Side-chain swaps in a nanobody against an antibiotic biosynthesis monooxygenase

The starting design is a 120-residue nanobody that sets all three CDR loops against a patch of helix, loop and strand on an antibiotic biosynthesis monooxygenase from Actinomycetes. All structures and binding outcomes here are computed predictions, not laboratory measurements.

Target: MSVCVAILRAKPEHAGEVEATLRDIAAVTRDEEGAVAFVLHRQGPDTFIIYEKYVDDAAREAHFAMPYVSGFVARFGELLVAEPQIEFAEELAGFTR

Starting binder, numbered sequentially: QVQLVESGGGMVQPGGSLRLSCAASGFTSGLLYMSWVRRAPGKGPEWVSTILMLTGITDYADSVKGRFTISRDNAKNTLYLQMNSLKPEDTALYYCAKRNFNDPTAYDYWGQGTQVTVSS

Here is the predicted structure of the unmutated complex.
């Protein structure tokens, strides 16, 4: 399982649009065959944390290549205060209910 | 402490291949746009290729298109340049560079470079 954890810090004037876009991405990501989890979290008014899990690295890369993701990534300079923090990891153990 | 370290350069015959690596460390934010830039003897910097690390979207200078392939391994924070069908005019010091978040024409961090020499 390929894991991605992202922290996005929106410009205050764009925080609503960033949240709306991330909610839309979460909704359509559910239809991706290789997507196991996409969980959007908020930490304060302008900070978003996303936990993502994919069946493998290829499925993760396919997700980031989707137009609804790559189009959002192309707007990071407009929407965010800095590059997001993004960590890639391998799942070792855990559960969900 | 932010660091970019290139490796994999060397001397090669025309038509040969080399694979360059760039190891990134000490970055507290994600790497977004990363580039290879080269300096031939007596010349200014020449942009070679750029990759958007998250999406894998690439772009190339016309002079290397079809011969060079930029790639990355996000888990290792490492950038690669596969160079095939090398020509004497590819002789240069090759740098990896991180693009400025606010200015797409500027680079914030550079490695020290790795030398590629193509000669018979």
């Amino acid at each position: 399982m390929s894991v991605c954890v992202a922290i996005l810090r929106a410009k205050p004037e764009h925080a609503g649009e960033v949240e709306a876009t991330l909610r839309d991405i979460a909704a359509v990501t559910r239809d991706e065959e290789g997507a196991v989890a996409f969980v959007l979290h908020r930490q304060g008014p302008d900070t978003f944390i996303i936990y993502e899990k994919y069946v493998d690295d290829a499925a993760r890369e396919a997700h980031f290549a989707m137009p609804y993701v790559s189009g959002f990534v192309a707007r990071f300079g407009e929407l965010l205060v800095a590059e997001p923090q993004i960590e890639f990891a391998e799942e070792l153990a855990g559960f969900t209910r | 402490q932010v660091q970019l370290v290139e490796s994999g350069g060397g001397m090669v015959q025309p038509g040969g291949s080399l694979r360059l690596s760039c190891a990134a460390s000490g970055f507290t934010s994600g790497l977004l746009y990363m580039s290879w830039v080269r300096r031939a003897p007596g010349k200014g910097p020449e942009w070679v290729s750029t990759i958007l690390m998250l999406t894998g979207i690439t772009d190339y200078a016309d002079s290397v298109k079809g011969r060079f392939t930029i790639s990355r391994d996000n888990a290792k924070n490492t950038l690669y340049l596969q160079m095939n069908s090398l020509k004497p005019e590819d002789t240069a010091l090759y740098y990896c560079a991180k693009r400025n978040f606010n200015d797409p024409t500027a680079y914030d961090y550079w490695g020290q470079g790795t030398q590629v020499t193509v000669s018979s």

In CDR1, Gly30 and Leu32 meet target Phe76, Glu83 and Pro84. In CDR2, Leu52, Leu54 and Thr55 gather around target Val73. In CDR3, Lys98 pairs with target Glu83, and Phe101 lies along the loop carrying it. From the framework, Arg72 forms a salt bridge with target Glu61, and Asn74 rests on target Phe88. Each mutant is compared with the reference, the best design so far.

Problem: Binder Leu54 sits against target Phe64, Val73 and Ile86. Is predicted binding weaker or stronger with Leu54 to Glu?

Solution: Far weaker. No reliable pose emerges, probably because this greasy patch cannot repay the cost of stripping water from a carboxylate.

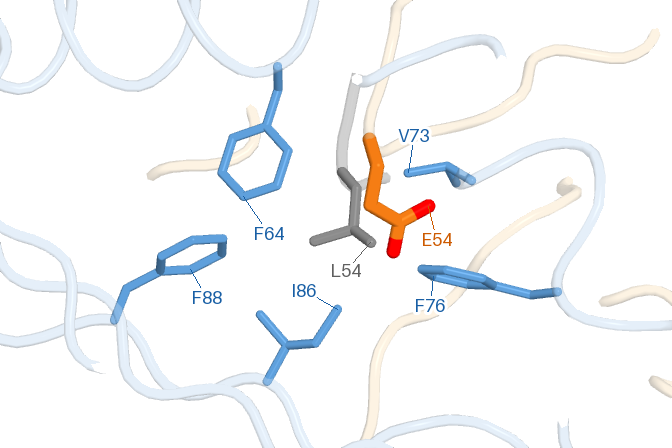
Leu54 to Glu, with the old side chain gray, the new one orange, and target residues including Phe64, Val73 and Ile86 blue. The close-ups each come from a single predicted structure, whose polar contacts are dashed; only those that persist from model to model count as bonds in the text.

Problem: Binder Thr55 touches Ser70 and Val73 on a target helix. Is the predicted effect of Thr55 to Leu on affinity positive, negative or null?

Solution: About null, so Thr55 stays. Leucine keeps both contacts and also reaches target Phe64, suggesting room for more bulk but little reward for it.

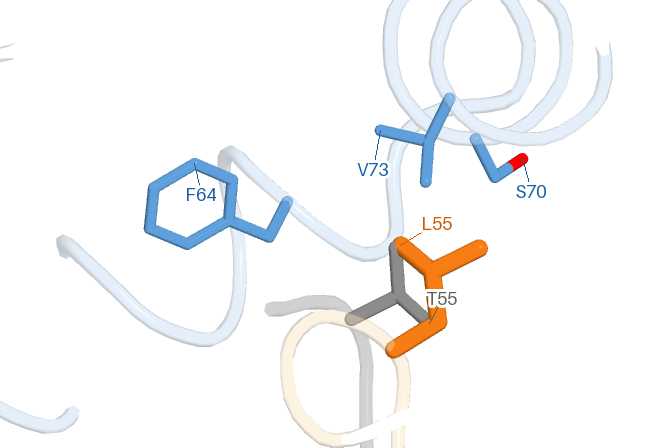
Thr55 to Leu, with target Phe64, Ser70 and Val73.

Problem: Binder Leu54 occupies the patch formed by target Phe64, Val73 and Ile86. How is Leu54 to Phe predicted to fare?

Solution: It fares worse. The ring keeps those partners and adds target Phe88. It may fit them less comfortably than leucine does, so shape seems to matter along with hydrophobicity.

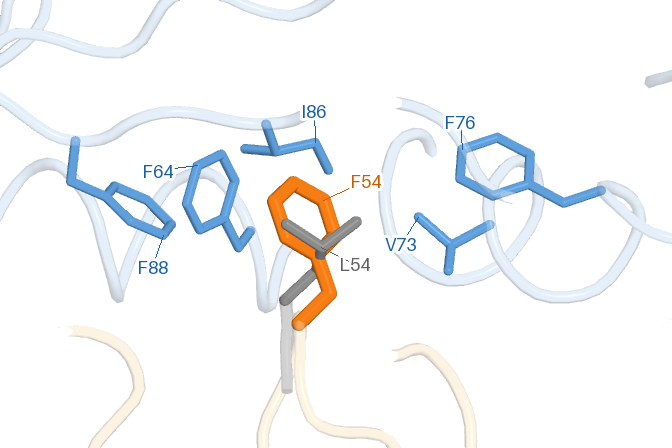
Leu54 to Phe, with target Phe64, Val73, Ile86 and Phe88.

Problem: Binder Phe101 covers target Phe76, Gly77 and the loop from Leu80 to Glu83. Where does Phe101 to Leu land in the predictions?

Solution: Below the reference. Leucine loses target Leu80 and Val81 while keeping the rest, and probably covers this surface less well than a broad, flat ring.

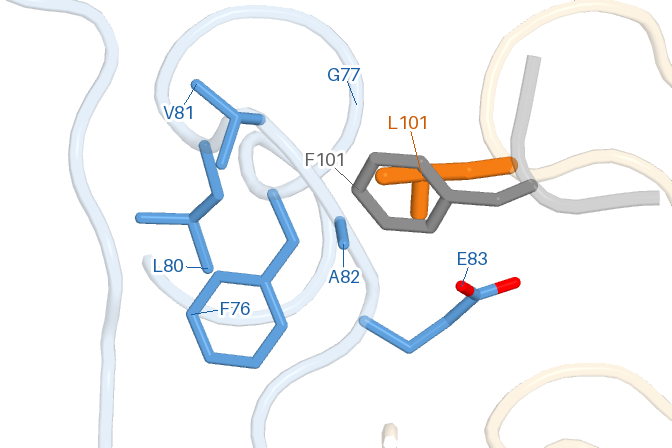
Phe101 to Leu, with target Phe76, Gly77 and Leu80 through Glu83.

Problem: Binder Leu52 leans on target Val73. What is the computed verdict on Leu52 to Val?

Solution: Beneficial, and this mutant becomes the reference. Valine only grazes target Val73, and binder Leu54 loses its contact with that residue. The contacts do not explain the gain, though a shorter side chain might relieve crowding in CDR2.

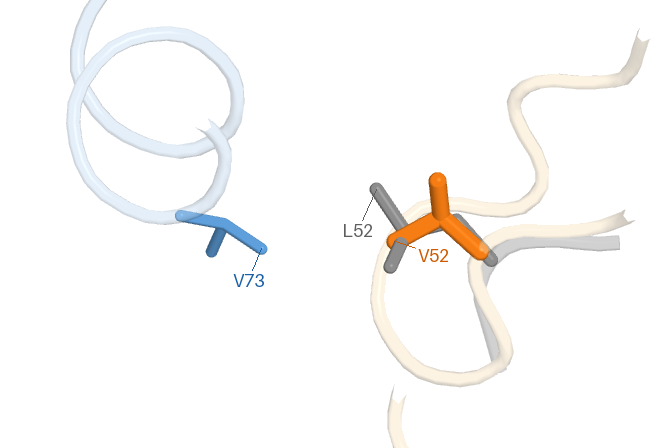
Leu52 to Val, with target Val73.

Problem: Binder Gly30 shares a backbone-to-backbone hydrogen bond with target Pro84. Is modelled binding weaker or stronger with Gly30 to Asn?

Solution: Weaker. Asparagine instead touches target Ile86 and hydrogen bonds to its backbone, while binder Phe101 loses target Val81. The new bond may not repay the loss of the old one and the placing of a polar amide beside a nonpolar side chain.

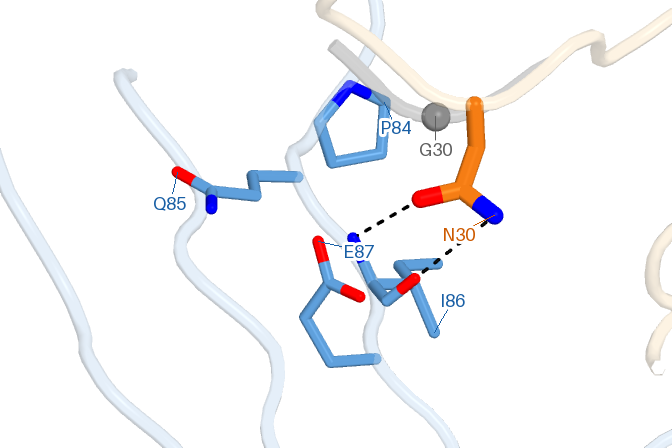
Gly30 to Asn, with target Pro84 through Glu87.

Problem: Binder Phe101 lies on target Phe76, Gly77 and Leu80 through Glu83. Is the expected effect of Phe101 to Arg positive, negative or null?

Solution: Strongly negative. The binder finds no convincing placement. Although target Glu83 offers an opposite charge, the surface is mostly nonpolar and probably suits arginine poorly.

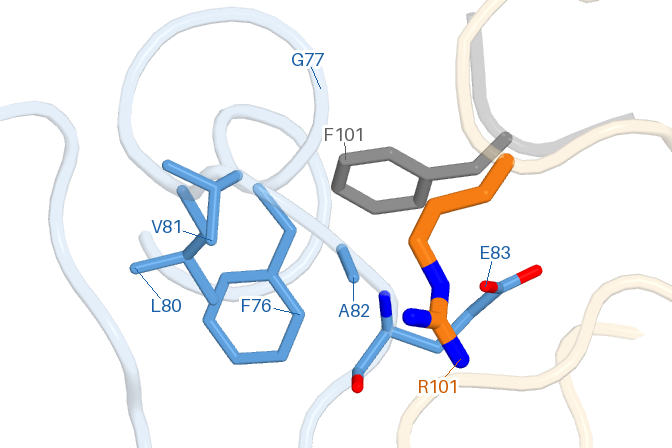
Phe101 to Arg, laid onto the earlier design's pose, with target Phe76, Gly77 and Leu80 through Glu83.

Problem: In the current reference, binder Thr55 touches target Phe64, Ser70 and Val73. How does Thr55 to Ser fare in the predictions?

Solution: Worse. Serine touches target Phe64 and Ala65, leaving Ser70 and Val73. Binder Ile57 also reaches target Ala65, and binder Phe101 loses target Val81. Removing the methyl group may let CDR2 slide.

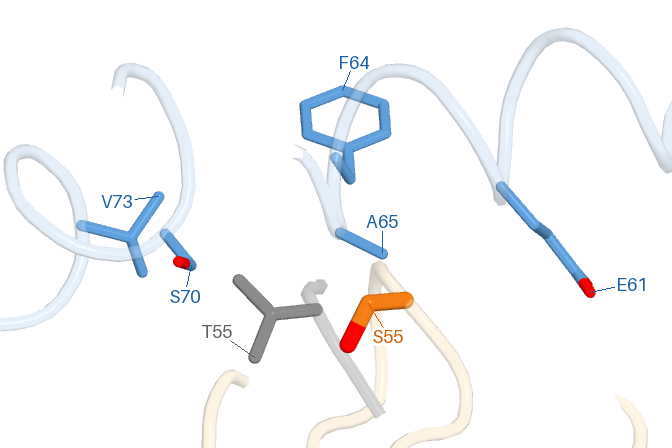
Thr55 to Ser, with target Phe64, Ala65, Ser70 and Val73.

Problem: Binder Lys98 forms a salt bridge with target Glu83. What is the predicted verdict on Lys98 to Arg?

Solution: Highly detrimental. The bridge survives, but binder Gly30 loses its hydrogen bond to target Pro84, and binder Phe101 loses target Val81. The bulkier charged group seems to hold its partner at the expense of neighbouring contacts.

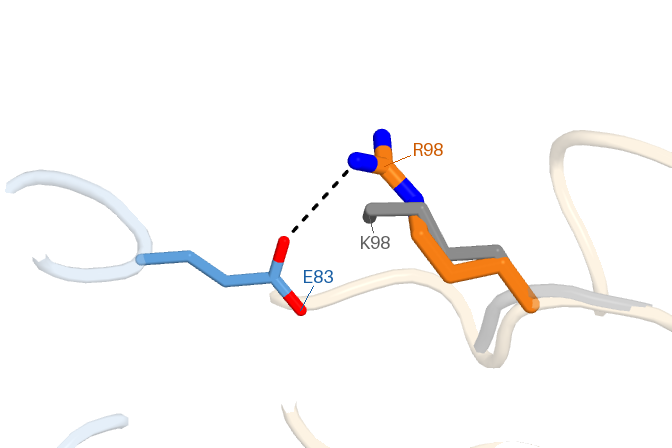
Lys98 to Arg, with target Glu83.

Problem: Binder Leu32, in CDR1, now rests on target Phe76. Where is Leu32 to Val expected to land relative to the reference?

Solution: Below it. Valine touches target Glu83 instead of Phe76. It is probably too short to reach the ring, and so gives up a hydrophobic partner.

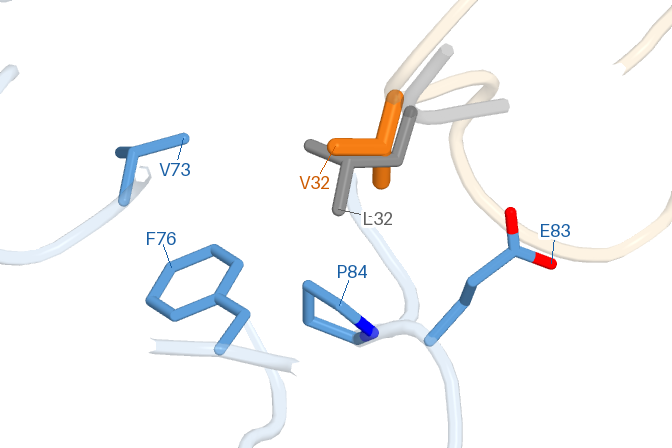
Leu32 to Val, with target Val73, Phe76, Glu83 and Pro84.

Problem: Leu32 to Phe changes the same binder residue, which lies against target Phe76. Is predicted binding weaker or stronger?

Solution: Far weaker. The ring touches target Val73, Phe76, Glu83 and Pro84. Binder Leu54 regains target Val73, while binder Phe101 loses target Val81. Despite its added contacts, the ring may be too large to sit here without disturbing the fit.

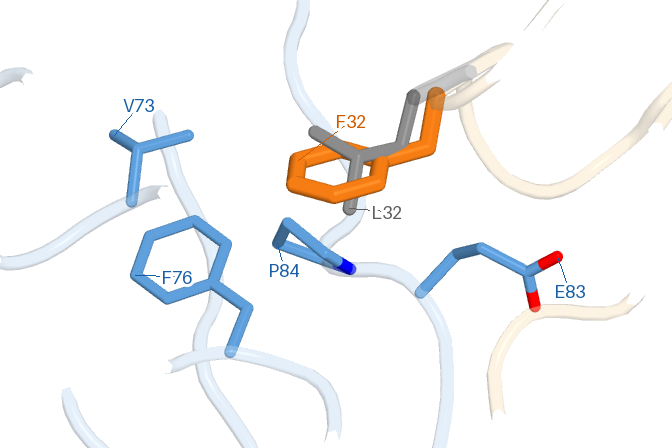
Leu32 to Phe, with target Val73, Phe76, Glu83 and Pro84.

Problem: Binder Lys98 pairs its charge with target Glu83. Is the computed effect of Lys98 to Tyr positive, negative or null?

Solution: Strongly negative, with no dependable pose. Tyrosine cannot form the salt bridge. Taken with the arginine mutant, this suggests that both the charge and the slender shape of lysine matter.

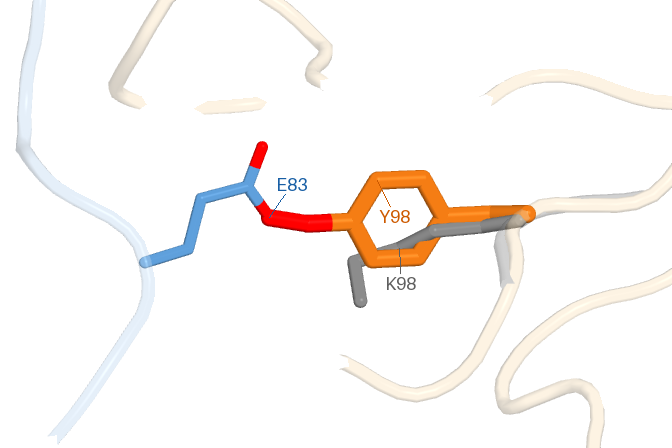
Lys98 to Tyr, with target Glu83.

Problem: Binder Thr55 meets target Phe64, Ser70 and Val73. How is Thr55 to Val expected to fare?

Solution: Far worse. Valine touches the same three residues, so the contacts leave the drop unexplained. The lost hydroxyl may matter, but leucine also lacks one and is tolerated in the starting design.

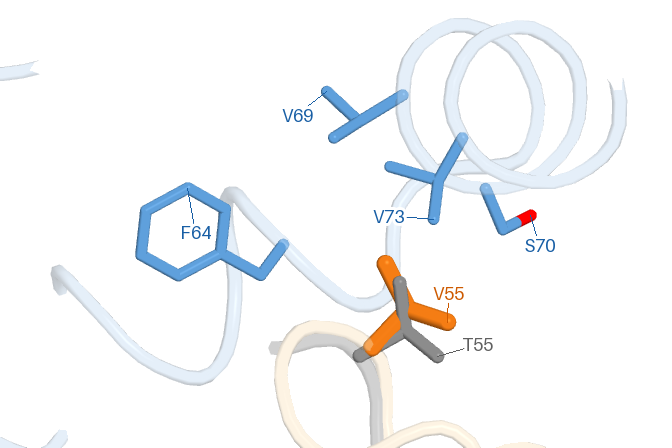
Thr55 to Val, with target Phe64, Val69, Ser70 and Val73.

Problem: Binder Phe101 spans target Phe76, Gly77 and Leu80 through Glu83. Where do the predictions place Phe101 to Tyr?

Solution: Below the reference. Tyrosine hydrogen bonds to the backbone of target Phe76 and Leu80, but its packing shrinks to Gly77, Ala82 and Glu83. Satisfying the hydroxyl may pull the ring from its nonpolar seat.

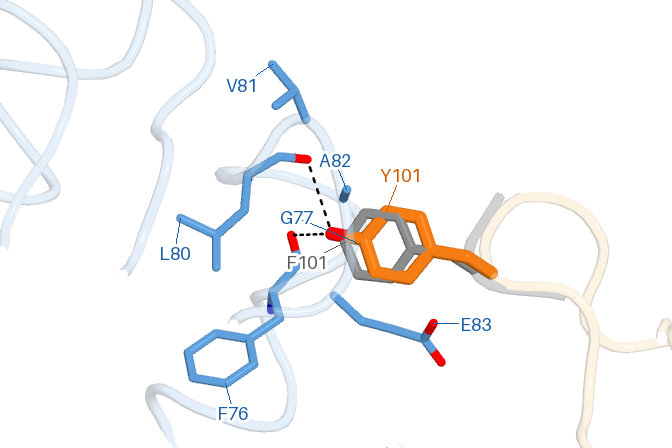
Phe101 to Tyr, with target Phe76, Gly77 and Leu80 through Glu83.

Problem: Phe101 to Ile replaces the same binder ring over target Phe76, Gly77 and Leu80 through Glu83. What is the modelled verdict?

Solution: Detrimental. Like leucine, isoleucine misses target Leu80 and Val81. Binder Asp108 also comes close to target Glu83, so repulsion between like charges may add to the cost of reduced coverage.

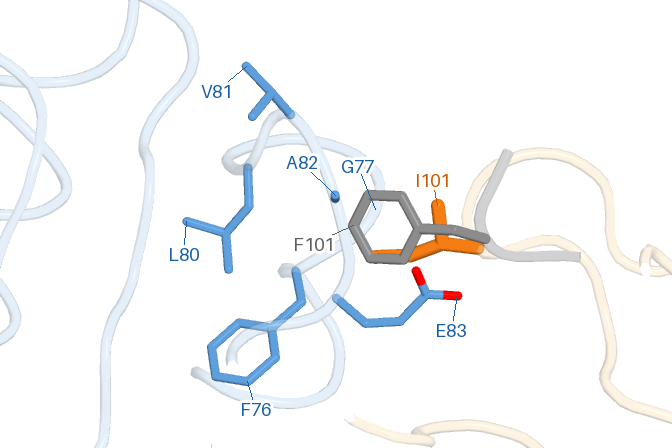
Phe101 to Ile, with target Phe76, Gly77 and Leu80 through Glu83.

Problem: Binder Gly30 meets target Pro84 through a hydrogen bond between backbones. Is computed binding weaker or stronger with Gly30 to Leu?

Solution: Stronger, and Leu30 joins Val52 in the reference. The backbone bond moves to target Ile86, and leucine nestles against Ile86 and Phe88. Binder Ser29 now touches target Gln85 and bonds to the Ile86 backbone. Binder Leu32 gains a backbone hydrogen bond to target Glu83 but leaves Phe76, and binder Phe101 loses target Leu80 and Val81. A firmer hold of CDR1 on the target strand, whose nonpolar side chains suit leucine better than asparagine, likely outweighs these losses.

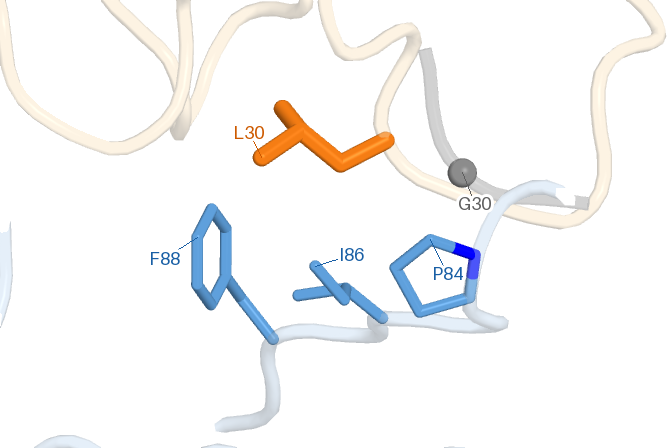
Gly30 to Leu, with target Pro84, Ile86 and Phe88.

Problem: Binder Phe101 now touches target Phe76, Gly77, Ala82 and Glu83. In this setting, is the predicted effect of Phe101 to Leu positive, negative or null?

Solution: Negative. Leucine keeps those partners and binder Asn102 reaches target Gly77, but binder Arg72 loses its salt bridge to target Glu61. The ring's value therefore seems to go beyond reaching target Leu80 and Val81, perhaps to seating the whole binder.

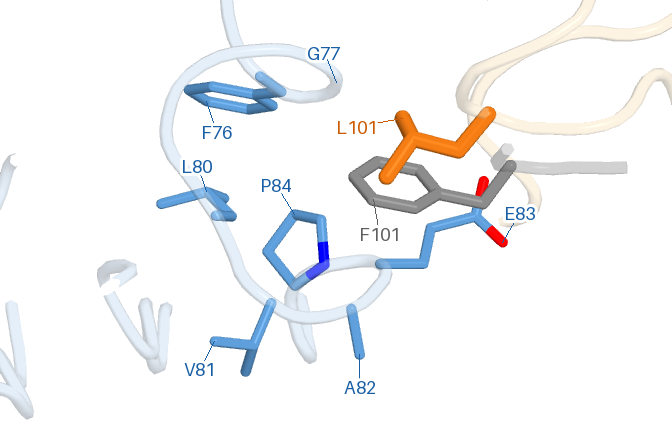
Phe101 to Leu, with target Phe76, Gly77 and Leu80 through Pro84.

Problem: Binder Ser29 touches target Gln85 and hydrogen bonds to the backbone of Ile86. How is Ser29 to Phe predicted to fare?

Solution: It fares worse. Phenylalanine makes no lasting contact with the target. A small polar residue probably suits this strand edge because it can bond to exposed backbone.

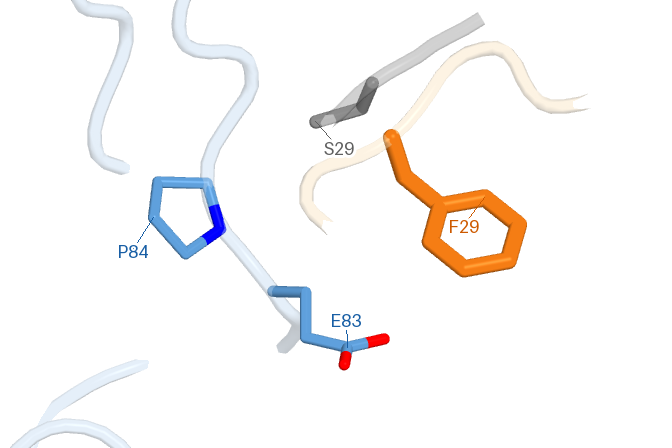
Ser29 to Phe, with the old binder laid onto the new pose beside target Glu83 and Pro84.

Problem: Binder Leu31, in CDR1, only brushes target Glu83. Where is Leu31 to Tyr predicted to land?

Solution: On par with the reference, so Leu31 stays. Tyrosine likewise skims target Glu83, and binder Leu32 regains target Phe76. Position 31 appears to contribute little directly.

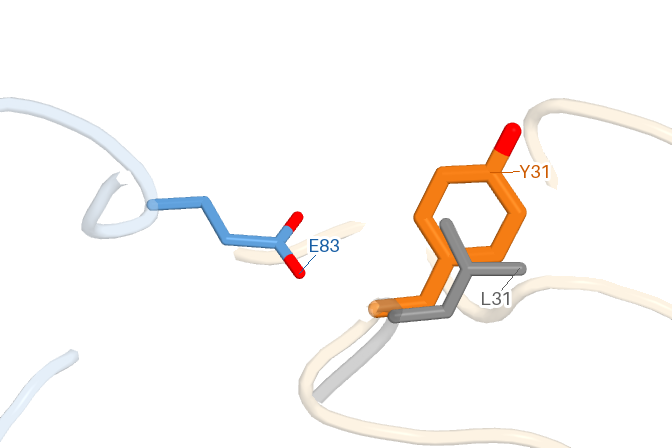
Leu31 to Tyr, with target Glu83.

The best design overall carries two swaps, Leu52 to Val and Gly30 to Leu. It is predicted to bind far better than the start, with a confidently modelled interface.

Final binder: QVQLVESGGGMVQPGGSLRLSCAASGFTSLLLYMSWVRRAPGKGPEWVSTIVMLTGITDYADSVKGRFTISRDNAKNTLYLQMNSLKPEDTALYYCAKRNFNDPTAYDYWGQGTQVTVSS

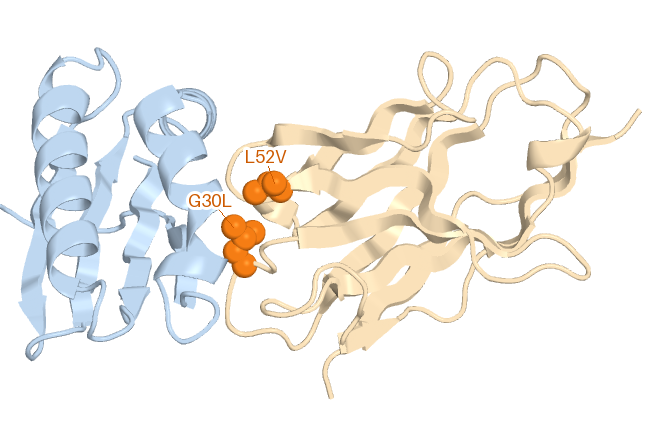
The final complex, with the target pale blue, the binder pale orange and the side chains that differ from the start as orange spheres.

Against this target, the predictions favor a CDR1 that follows the target strand. Binder Ser29 bonds to the backbone of target Ile86, and a nonpolar Leu30 covers target Ile86 and Phe88. At binder position 32, beside target Glu83, leucine does better than a smaller or larger hydrophobic residue.

In CDR2 they favor the short Val52, Leu54 on the hydrophobic patch of target Phe64, Val73, Ile86 and Phe88, and Thr55 against the target's helical surface, where only leucine proves a comparable substitute among those tried. In CDR3 they favor Lys98 paired with target Glu83 and a plain aromatic Phe101 over target Phe76, Gly77, Ala82 and Glu83. Framework Arg72 and Asn74 keep their contacts but remain untested.

The predictions argue against charges on the nonpolar patches, aromatic bulk at binder positions 29, 32 and 54, and treating swaps such as Lys98 to Arg or Thr55 to Val as harmless. They favor a side chain that fits its site over one that merely touches more of the target.